Designing a nanobody against a macro domain-containing protein

The target is a macro domain-containing protein with this sequence: MNGVQFVFVFGSNLAGRHGKGAALYAKQHFGAEYGVGVGRTGNAYAIPTKDRELRTLSLEVVEEGIKAFIEYARERAREAPYEIFILTPIGCGLAGHAKANIAEIFKRLSLPENVLLSNTWVTD

The starting nanobody, numbered sequentially rather than by an antibody scheme, is: QVQLVESGGGLVQAGGSLRLSCAASGFTSDDDIMGWYRQAPGKEREFVAAIIAPFGLTYYADSVKGRFTISRDNAKNTVYLQMNSLKPEDTAVYYCAVFRVGGSRKRPGAEYWGQGTQVTVSS

The two are predicted to dock like this:
Amino acid sequence: MNGVQFVFVFGSNLAGRHGKGAALYAKQHFGAEYGVGVGRTGNAYAIPTKDRELRTLSLEVVEEGIKAFIEYARERAREAPYEIFILTPIGCGLAGHAKANIAEIFKRLSLPENVLLSNTWVTD
Amino acid sequence: QVQLVESGGGLVQAGGSLRLSCAASGFTSDDDIMGWYRQAPGKEREFVAAIIAPFGLTYYADSVKGRFTISRDNAKNTVYLQMNSLKPEDTAVYYCAVFRVGGSRKRPGAEYWGQGTQVTVSS
């Protein structure tokens, strides 16, 4: 059977500190790298939700990061179809955005088949 | 050395329920993704559900959302798949899988599969 490679998609700060929560887990287990706050490292993908001073990015900036991720995931579907992106509840925890606001972004955007949303996004 | 043993498969009528279990050994509950895949005759293996233990995050294929529930008992190193409202289309061999995701110099990535358990849903 074809192998599967999970890629952990998490909310980050632009400085790439990865010191708490999903970002720390990504650094410990999926290859997120200290100092890299945007994009793929190892089997992790960082979507920035905070700036370098750990202040919450606006919803519009977070949405642009999500769009960039979606474009990347679509390219990976062609180049590495065994990759499955597991998208965590970004922007809601340490970044402070309401879950409903982030969920509306995902409802408007067309996620490719290789991107899985956590069940927590679908319950509201 | 990770070993996975599935159980709980069988024959059930449409609308019925089954609970699959996967006992895992040789890994810690905090490090890996555990999940279920299925394969029907003549088709490719497809994703069913996955769980990431530290956060309680669960993921489901669209075809099973609302009907199947994945859960994990960390003390027993066992993952479960509760399957409700079963349909003939759910007929398949169900495989438990553990994915140890690499990206650290200290822990290379790996994937481990069970031998599978047959689920048959009659109309």
């Amino acid at each position: 059977m074809n192998g599967v490679q999970f890629v952990f998609v998490f909310g980050s700060n632009l400085a790439g500190r990865h010191g708490k929560g999903a970002a720390l887990y990504a650094k410990q287990h999926f290859g997120a790298e200290y100092g890299v706050g945007v994009g793929r490292t190892g089997n992790a993908y960082a979507i920035p939700t905070k700036d370098r001073e750990l202040r919450t990015l606006s919803l519009e900036v977070v949405e642009e990061g999500i769009k960039a991720f979606i474009e990347y995931a679509r390219e990976r579907a062609r180049e590495a179809p065994y990759e499955i992106f597991i998208l965590t509840p970004i922007g809601c925890g340490l970044a402070g955005h309401a879950k409903a606001n982030i969920a509306e972004i995902f409802k408007r955007l067309s996620l490719p088949e290789n991107v899985l949303l956590s069940n927590t996004w679908v319950t509201d | 050395q990770v070993q996975l043993v599935e159980s709980g498969g069988g024959l059930v009528q449409a609308g019925g329920s089954l609970r699959l279990s996967c006992a895992a050994s040789g890994f810690t509950s905090d490090d890996d993704i555990m999940g279920w895949y299925r394969q029907a005759p003549g088709k490719e293996r497809e994703f069913v559900a996955a769980i990431i233990a530290p956060f309680g995050l669960t993921y489901y294929a669209d075809s099973v959302k609302g009907r199947f529930t994945i859960s994990r008992d960390n003390a027993k190193n066992t993952v479960y798949l509760q399957m409700n409202s079963l349909k003939p289309e759910d007929t398949a061999v169900y495989y438990c899988a553990v994915f140890r995701v690499g990206g650290s110099r200290k822990r290379p990535g790996a994937e481990y599969w069970g031998q599978g358990t047959q689920v048959t849903v009659s109309s």

All structures and all changes in binding described here are computed predictions, and none has been checked by measurement.

What happens when the swap G102R puts a long, charged side chain into the binder's CDR3 loop? Predicted affinity is about the same. Gly102 makes a backbone hydrogen bond to the target's Asn43, whereas arginine only grazes that residue. Elsewhere the binder gains contacts with the target's Gly42 and Gln5 and loses packing against Val4 and Asn43. These changes may cancel out, and the starting design remains the current lead.

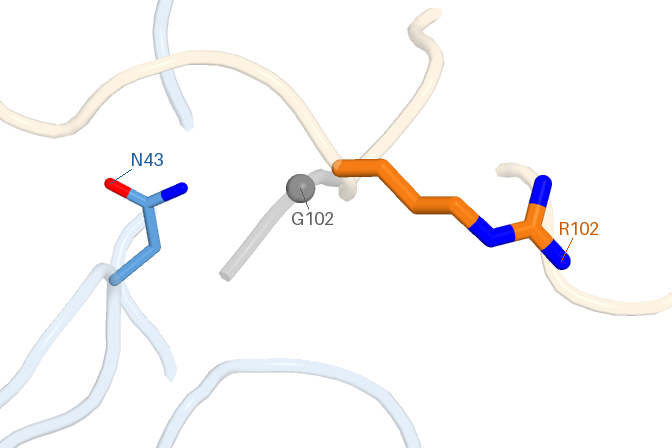
G102R is shown beside the target's Asn43, with the old side chain in gray, the new one in orange and target residues in blue. Throughout, dashed lines are the polar contacts of just the one model drawn; the description keeps to bonds found in a majority of the models.

How does the binder fare with Y59L, in CDR2? Its predicted affinity is lower. Tyr59 lies against the target's Ile86, Leu116, Leu117 and Ser118, and with leucine the binder cannot be placed reliably. Leucine is hydrophobic too, but it probably lacks the reach and flat face needed to cover this patch. Tyrosine stays.

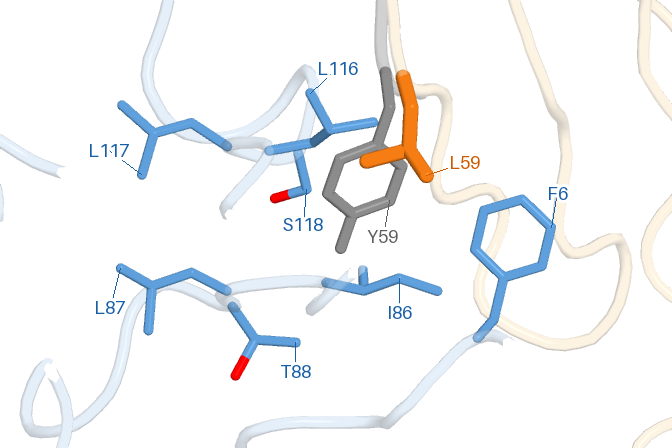
Y59L is shown with target residues including Ile86, Leu87, Leu116, Leu117 and Ser118.

What about F99Q, which trades an aromatic ring in CDR3 for a polar amide? There is little change in predicted affinity. Phe99 packs against the target's Val4 and Phe6, while glutamine only brushes these and Gln5. The binder also loses its contacts with Asn43, but its Val101 meets the target's His29, and its Glu111 and Trp113 reach Gly3. The new contacts may make up for the missing ring. The swap is not kept.

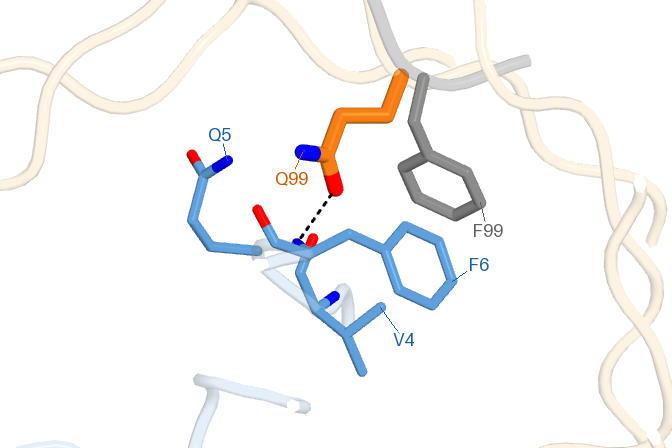
F99Q is shown with the target's Val4, Gln5 and Phe6.

Does it matter if L57I replaces a CDR2 leucine with its isomer? It does, as predicted affinity is lower. Leu57 rests on the target's Thr88 and Pro89, and the isoleucine variant has no dependable modelled position. Isoleucine branches closer to the backbone, so the fit here may depend on shape as well as hydrophobicity.

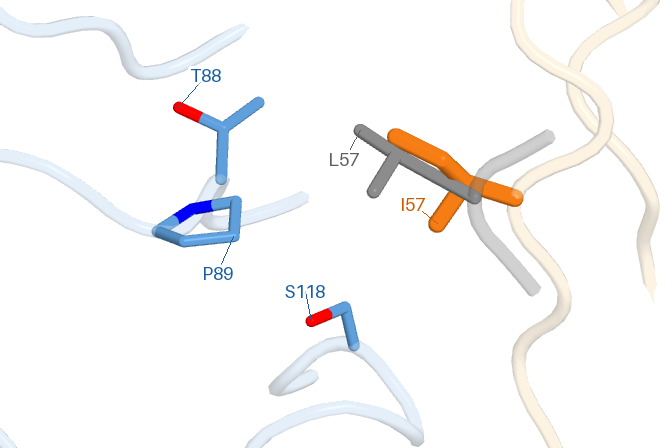
L57I is shown with the target's Thr88, Pro89 and Ser118.

What does Y59S do, keeping a hydroxyl group but removing the ring? It lowers predicted affinity. How this variant sits on the target is uncertain, but serine is far too short to span Ile86 and Leu116 through Ser118 as tyrosine does. With both leucine and serine falling short, the large ring looks like the important feature.

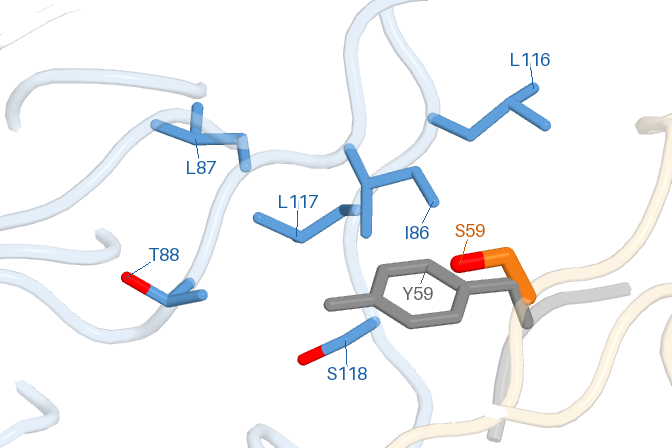
Y59S is shown with target residues including Ile86, Leu116, Leu117 and Ser118.

How does the next trial, L57N, turn out? Predicted affinity is lower, again without a trustworthy model of the complex. Asparagine branches at the same point as leucine but is polar, and plausibly a poor partner for the target's Pro89 ring and Thr88 methyl group. Together with the isoleucine result, this suggests that position 57 needs both leucine's shape and its nonpolar character.

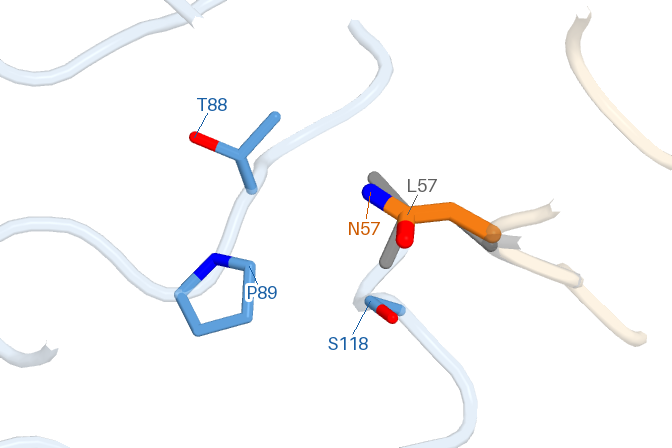
L57N is shown with the target's Thr88, Pro89 and Ser118.

What follows from F99W, which enlarges the aromatic side chain in CDR3? Predicted affinity is higher. Where phenylalanine packs on the target's Val4 and Phe6, tryptophan leans mainly on Phe6, and the binder's framework residue Tyr37 gains a hydrogen bond to the backbone of Val4. Since glutamine is tolerated here, a ring is apparently not essential, but the larger one may seat this part of the binder better. This design becomes the current lead.

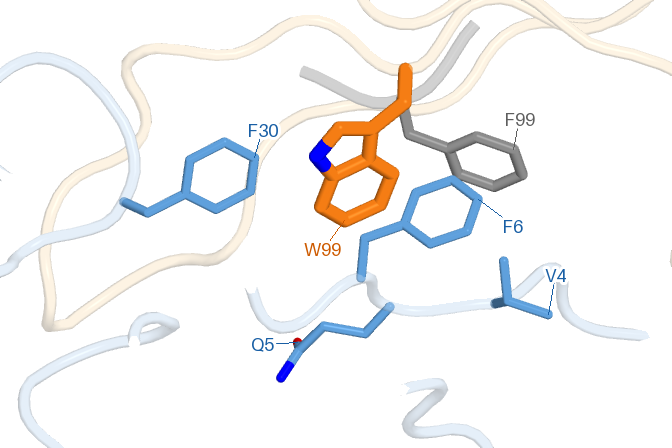
F99W is shown with the target's Val4, Gln5, Phe6 and Phe30.

What is the effect of F55D, which puts a negative charge in CDR2? Predicted affinity is much lower. Phe55 packs against the target's Gly21 and the helix residues Ala22 and Tyr25, while the aspartate variant finds no convincing placement. A likely reason is that a small carboxylate cannot replace the ring's nonpolar surface and is costly to remove from water.

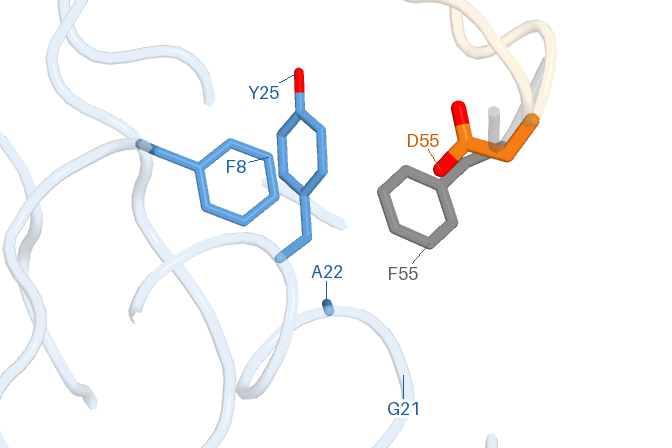
F55D, laid onto the earlier design's pose, is shown with the target's Phe8, Gly21, Ala22 and Tyr25.

How does the current lead respond to P108E, further along CDR3? Its predicted affinity drops. Pro108 sits against the target's Gln5, and glutamate makes no lasting contact. The binder's Glu111 gains a hydrogen bond to the backbone of the target's Gly3, but the bond from Tyr37 to Val4 disappears, as does the packing of the binder's Phe47 on Phe6. Proline's rigid ring may help hold this region in place.

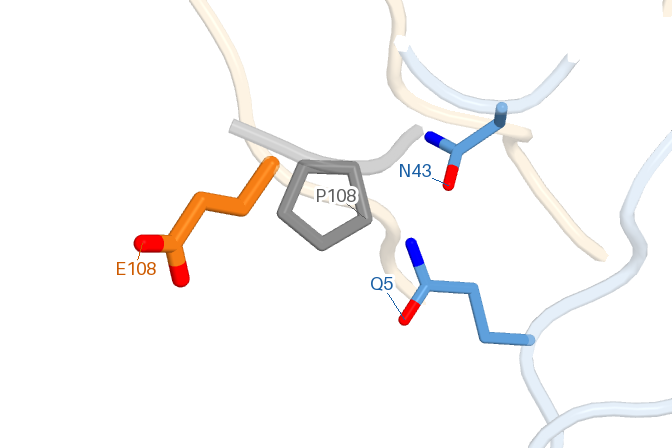
P108E is shown with the target's Gln5 and Asn43.

What if I52L, V101S, G103Q and R105N are made together? Predicted affinity is essentially unchanged. In CDR2, leucine keeps isoleucine's packing on the target's Phe8 and Tyr25. In CDR3, Ser101 stays against His29 and Phe30, as valine does, and adds a hydrogen bond to the His29 backbone, while Gln103 and Asn105 merely skim Asn43. The binder's Tyr59 loses a hydrogen bond to the backbone of the target's Leu87. The individual effects cannot be separated, and the set is not carried forward.

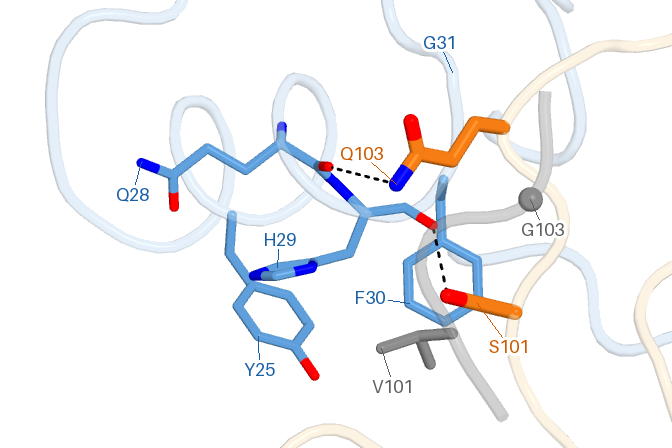
V101S and G103Q are shown with the target's Tyr25, Gln28, His29, Phe30 and Gly31.

Where does P108G leave the binder? It ends up with lower predicted affinity. Glycine retains only a trace of proline's contact with the target's Gln5, and the binder's Tyr37 again loses its bond to Val4. A charged replacement and a very small one thus give similar results, which points to the loss of proline's packing and stiffness as the shared cause.

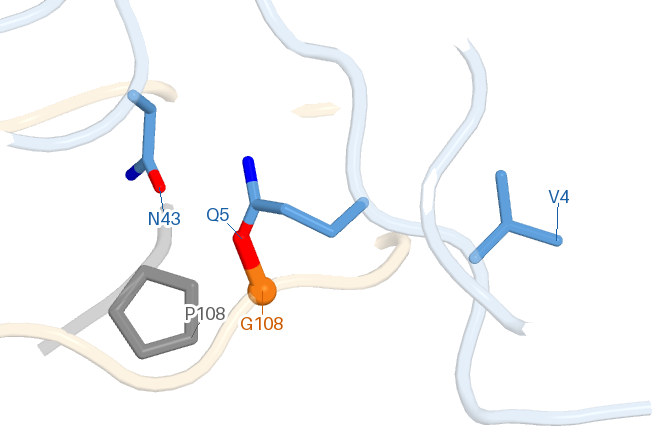
P108G is shown with the target's Val4, Gln5 and Asn43.

What comes of R105A, which trims a long CDR3 side chain to a methyl group? Predicted affinity is higher. Neither arginine nor alanine holds a steady contact with the target, so direct contacts do not explain the gain. The binder's Gly102 does acquire a backbone hydrogen bond to the target's His29, so the loop may settle differently. Ala105 joins Trp99 in the current lead.

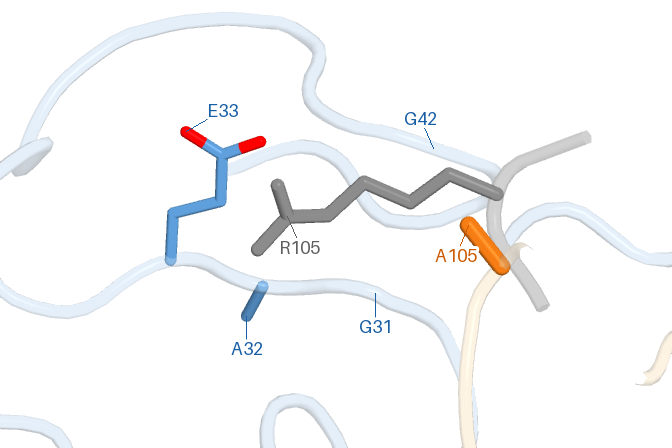
R105A is shown with the target's Gly31, Ala32, Glu33 and Gly42.

And what of G103N, in the same loop? Predicted affinity comes out lower. Gly103 lightly touches the target's Gln28, and asparagine makes similarly faint contact with Gln28, Phe30 and Gly31, which offers no clear explanation. Glutamine is tolerated here in the earlier combination, so glycine cannot be called indispensable, but it stays.

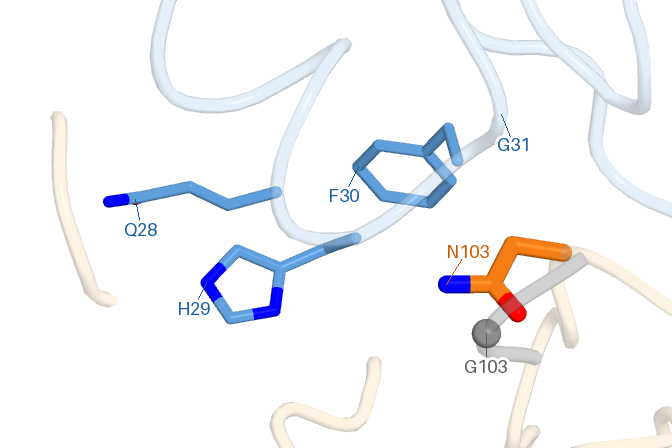
G103N is shown with the target's Gln28, His29, Phe30 and Gly31, with the old binder laid onto the new pose.

How do D31T, I52L, W99Y and G102P behave as a group? Predicted affinity is far lower. In CDR1, Thr31 keeps aspartate's backbone hydrogen bond to the target's Tyr25 and its packing on Tyr25 and His29, but loses the hydrogen bond to His29. Leu52 preserves the contacts with Phe8 and Tyr25. Tyr99 packs on Phe6 alone, whereas tryptophan in the current lead also reaches Val4, and the binder's Tyr37 loses its bond to Val4. Pro102, which has no backbone NH to donate, lacks glycine's bond to His29. These losses may add up, but no single swap can be blamed.

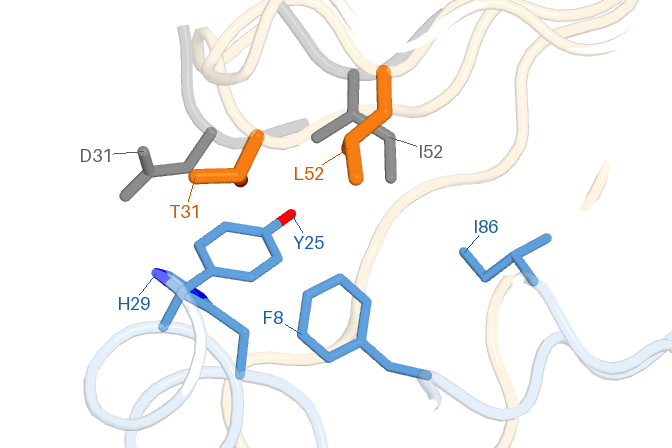
D31T and I52L are shown with the target's Phe8, Tyr25, His29 and Ile86.

What does the combination of D30S, I52L, A53M and T58D bring? It raises predicted affinity. The binder's positions 30 and 53 have no steady hold on the target before or after, and Leu52 again packs on Phe8 and Tyr25. The clearest change is at position 58 in CDR2. Threonine pairs its backbone with that of the target's Asn119; aspartate keeps that pairing and adds hydrogen bonds to Ser118 and the Asn119 backbone. The binder's Pro54 gains packing on Tyr25, while its Asp31 loses packing on Tyr25 and its bond to His29, and its Phe55 leaves Gly21. Aspartate's carboxylate is a good hydrogen bond acceptor and a plausible contributor, though no trial isolates it. All four swaps enter the current lead.

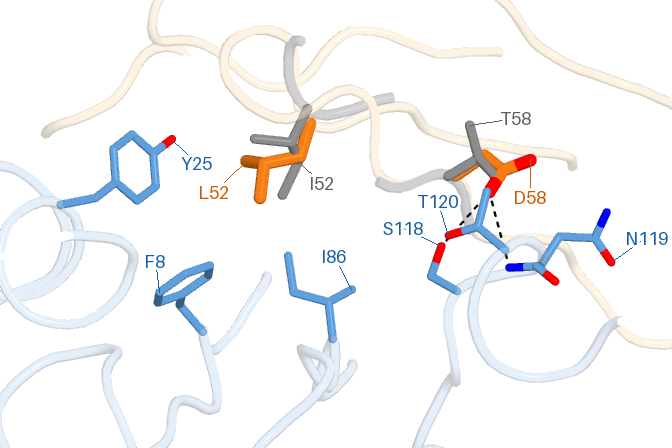
T58D and I52L are shown with the target's Phe8, Tyr25, Ile86, Ser118, Asn119 and Thr120.

What happens with D31P, L57G, D58H and G109Y together? Predicted affinity is lower. Pro31 gives up aspartate's contacts with the target's Tyr25 and His29, and Gly57 loses leucine's packing on Thr88 and Pro89, only just reaching Ser118. His58 keeps nothing but the backbone pairing with Asn119, and Tyr109 loses glycine's backbone bond to Val4. The binder shifts on the target: its Asp32 now bonds to Tyr25 and His29, its Leu52 moves from Tyr25 to Phe30, and its Val101 leaves His29. The new contacts apparently do not compensate, although the cost of each swap is unknown. The set is dropped.

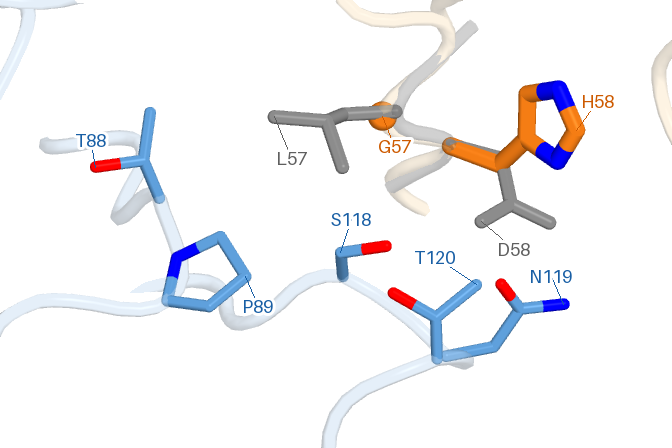
D58H and L57G are shown with the target's Thr88, Pro89, Ser118, Asn119 and Thr120.

The best design overall carries D30S, I52L, A53M, T58D, F99W and R105A. Its predicted affinity is much higher than that of the starting nanobody, and its interface is modelled with moderate confidence.

Its sequence is: QVQLVESGGGLVQAGGSLRLSCAASGFTSSDDIMGWYRQAPGKEREFVAAILMPFGLDYYADSVKGRFTISRDNAKNTVYLQMNSLKPEDTAVYYCAVWRVGGSAKRPGAEYWGQGTQVTVSS

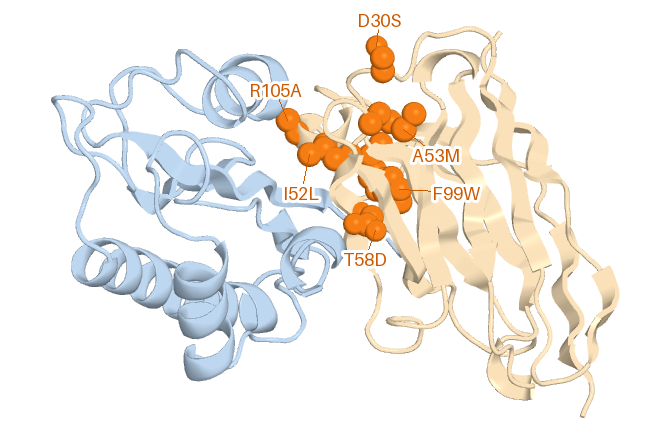
The whole final complex is shown with the target in pale blue, the binder in pale orange and the side chains that differ from the start as orange spheres.

So what does this target want from a binder? The predictions favor a CDR2 with well-fitted hydrophobic side chains: phenylalanine at 55 against the target's Tyr25, leucine at 57 on Thr88 and Pro89, and tyrosine at 59 across Ile86 and Leu116 through Ser118. Position 52 appears to accept leucine or isoleucine against Phe8 and Tyr25. Aspartate at 58 suits the polar groups of Ser118 and Asn119, although its support comes only from combined swaps.

In CDR3, the predictions favor tryptophan at 99 against the target's Phe6, proline at 108 against Gln5, and alanine over arginine at 105. In the final model, the binder's Tyr37, Trp99 and Gly109 all hydrogen bond to the backbone of the target's Val4, an arrangement that seems worth preserving. The predictions argue against a negative charge at 55, isoleucine or asparagine at 57, smaller side chains at 59, asparagine at 103, and giving up the proline at 108.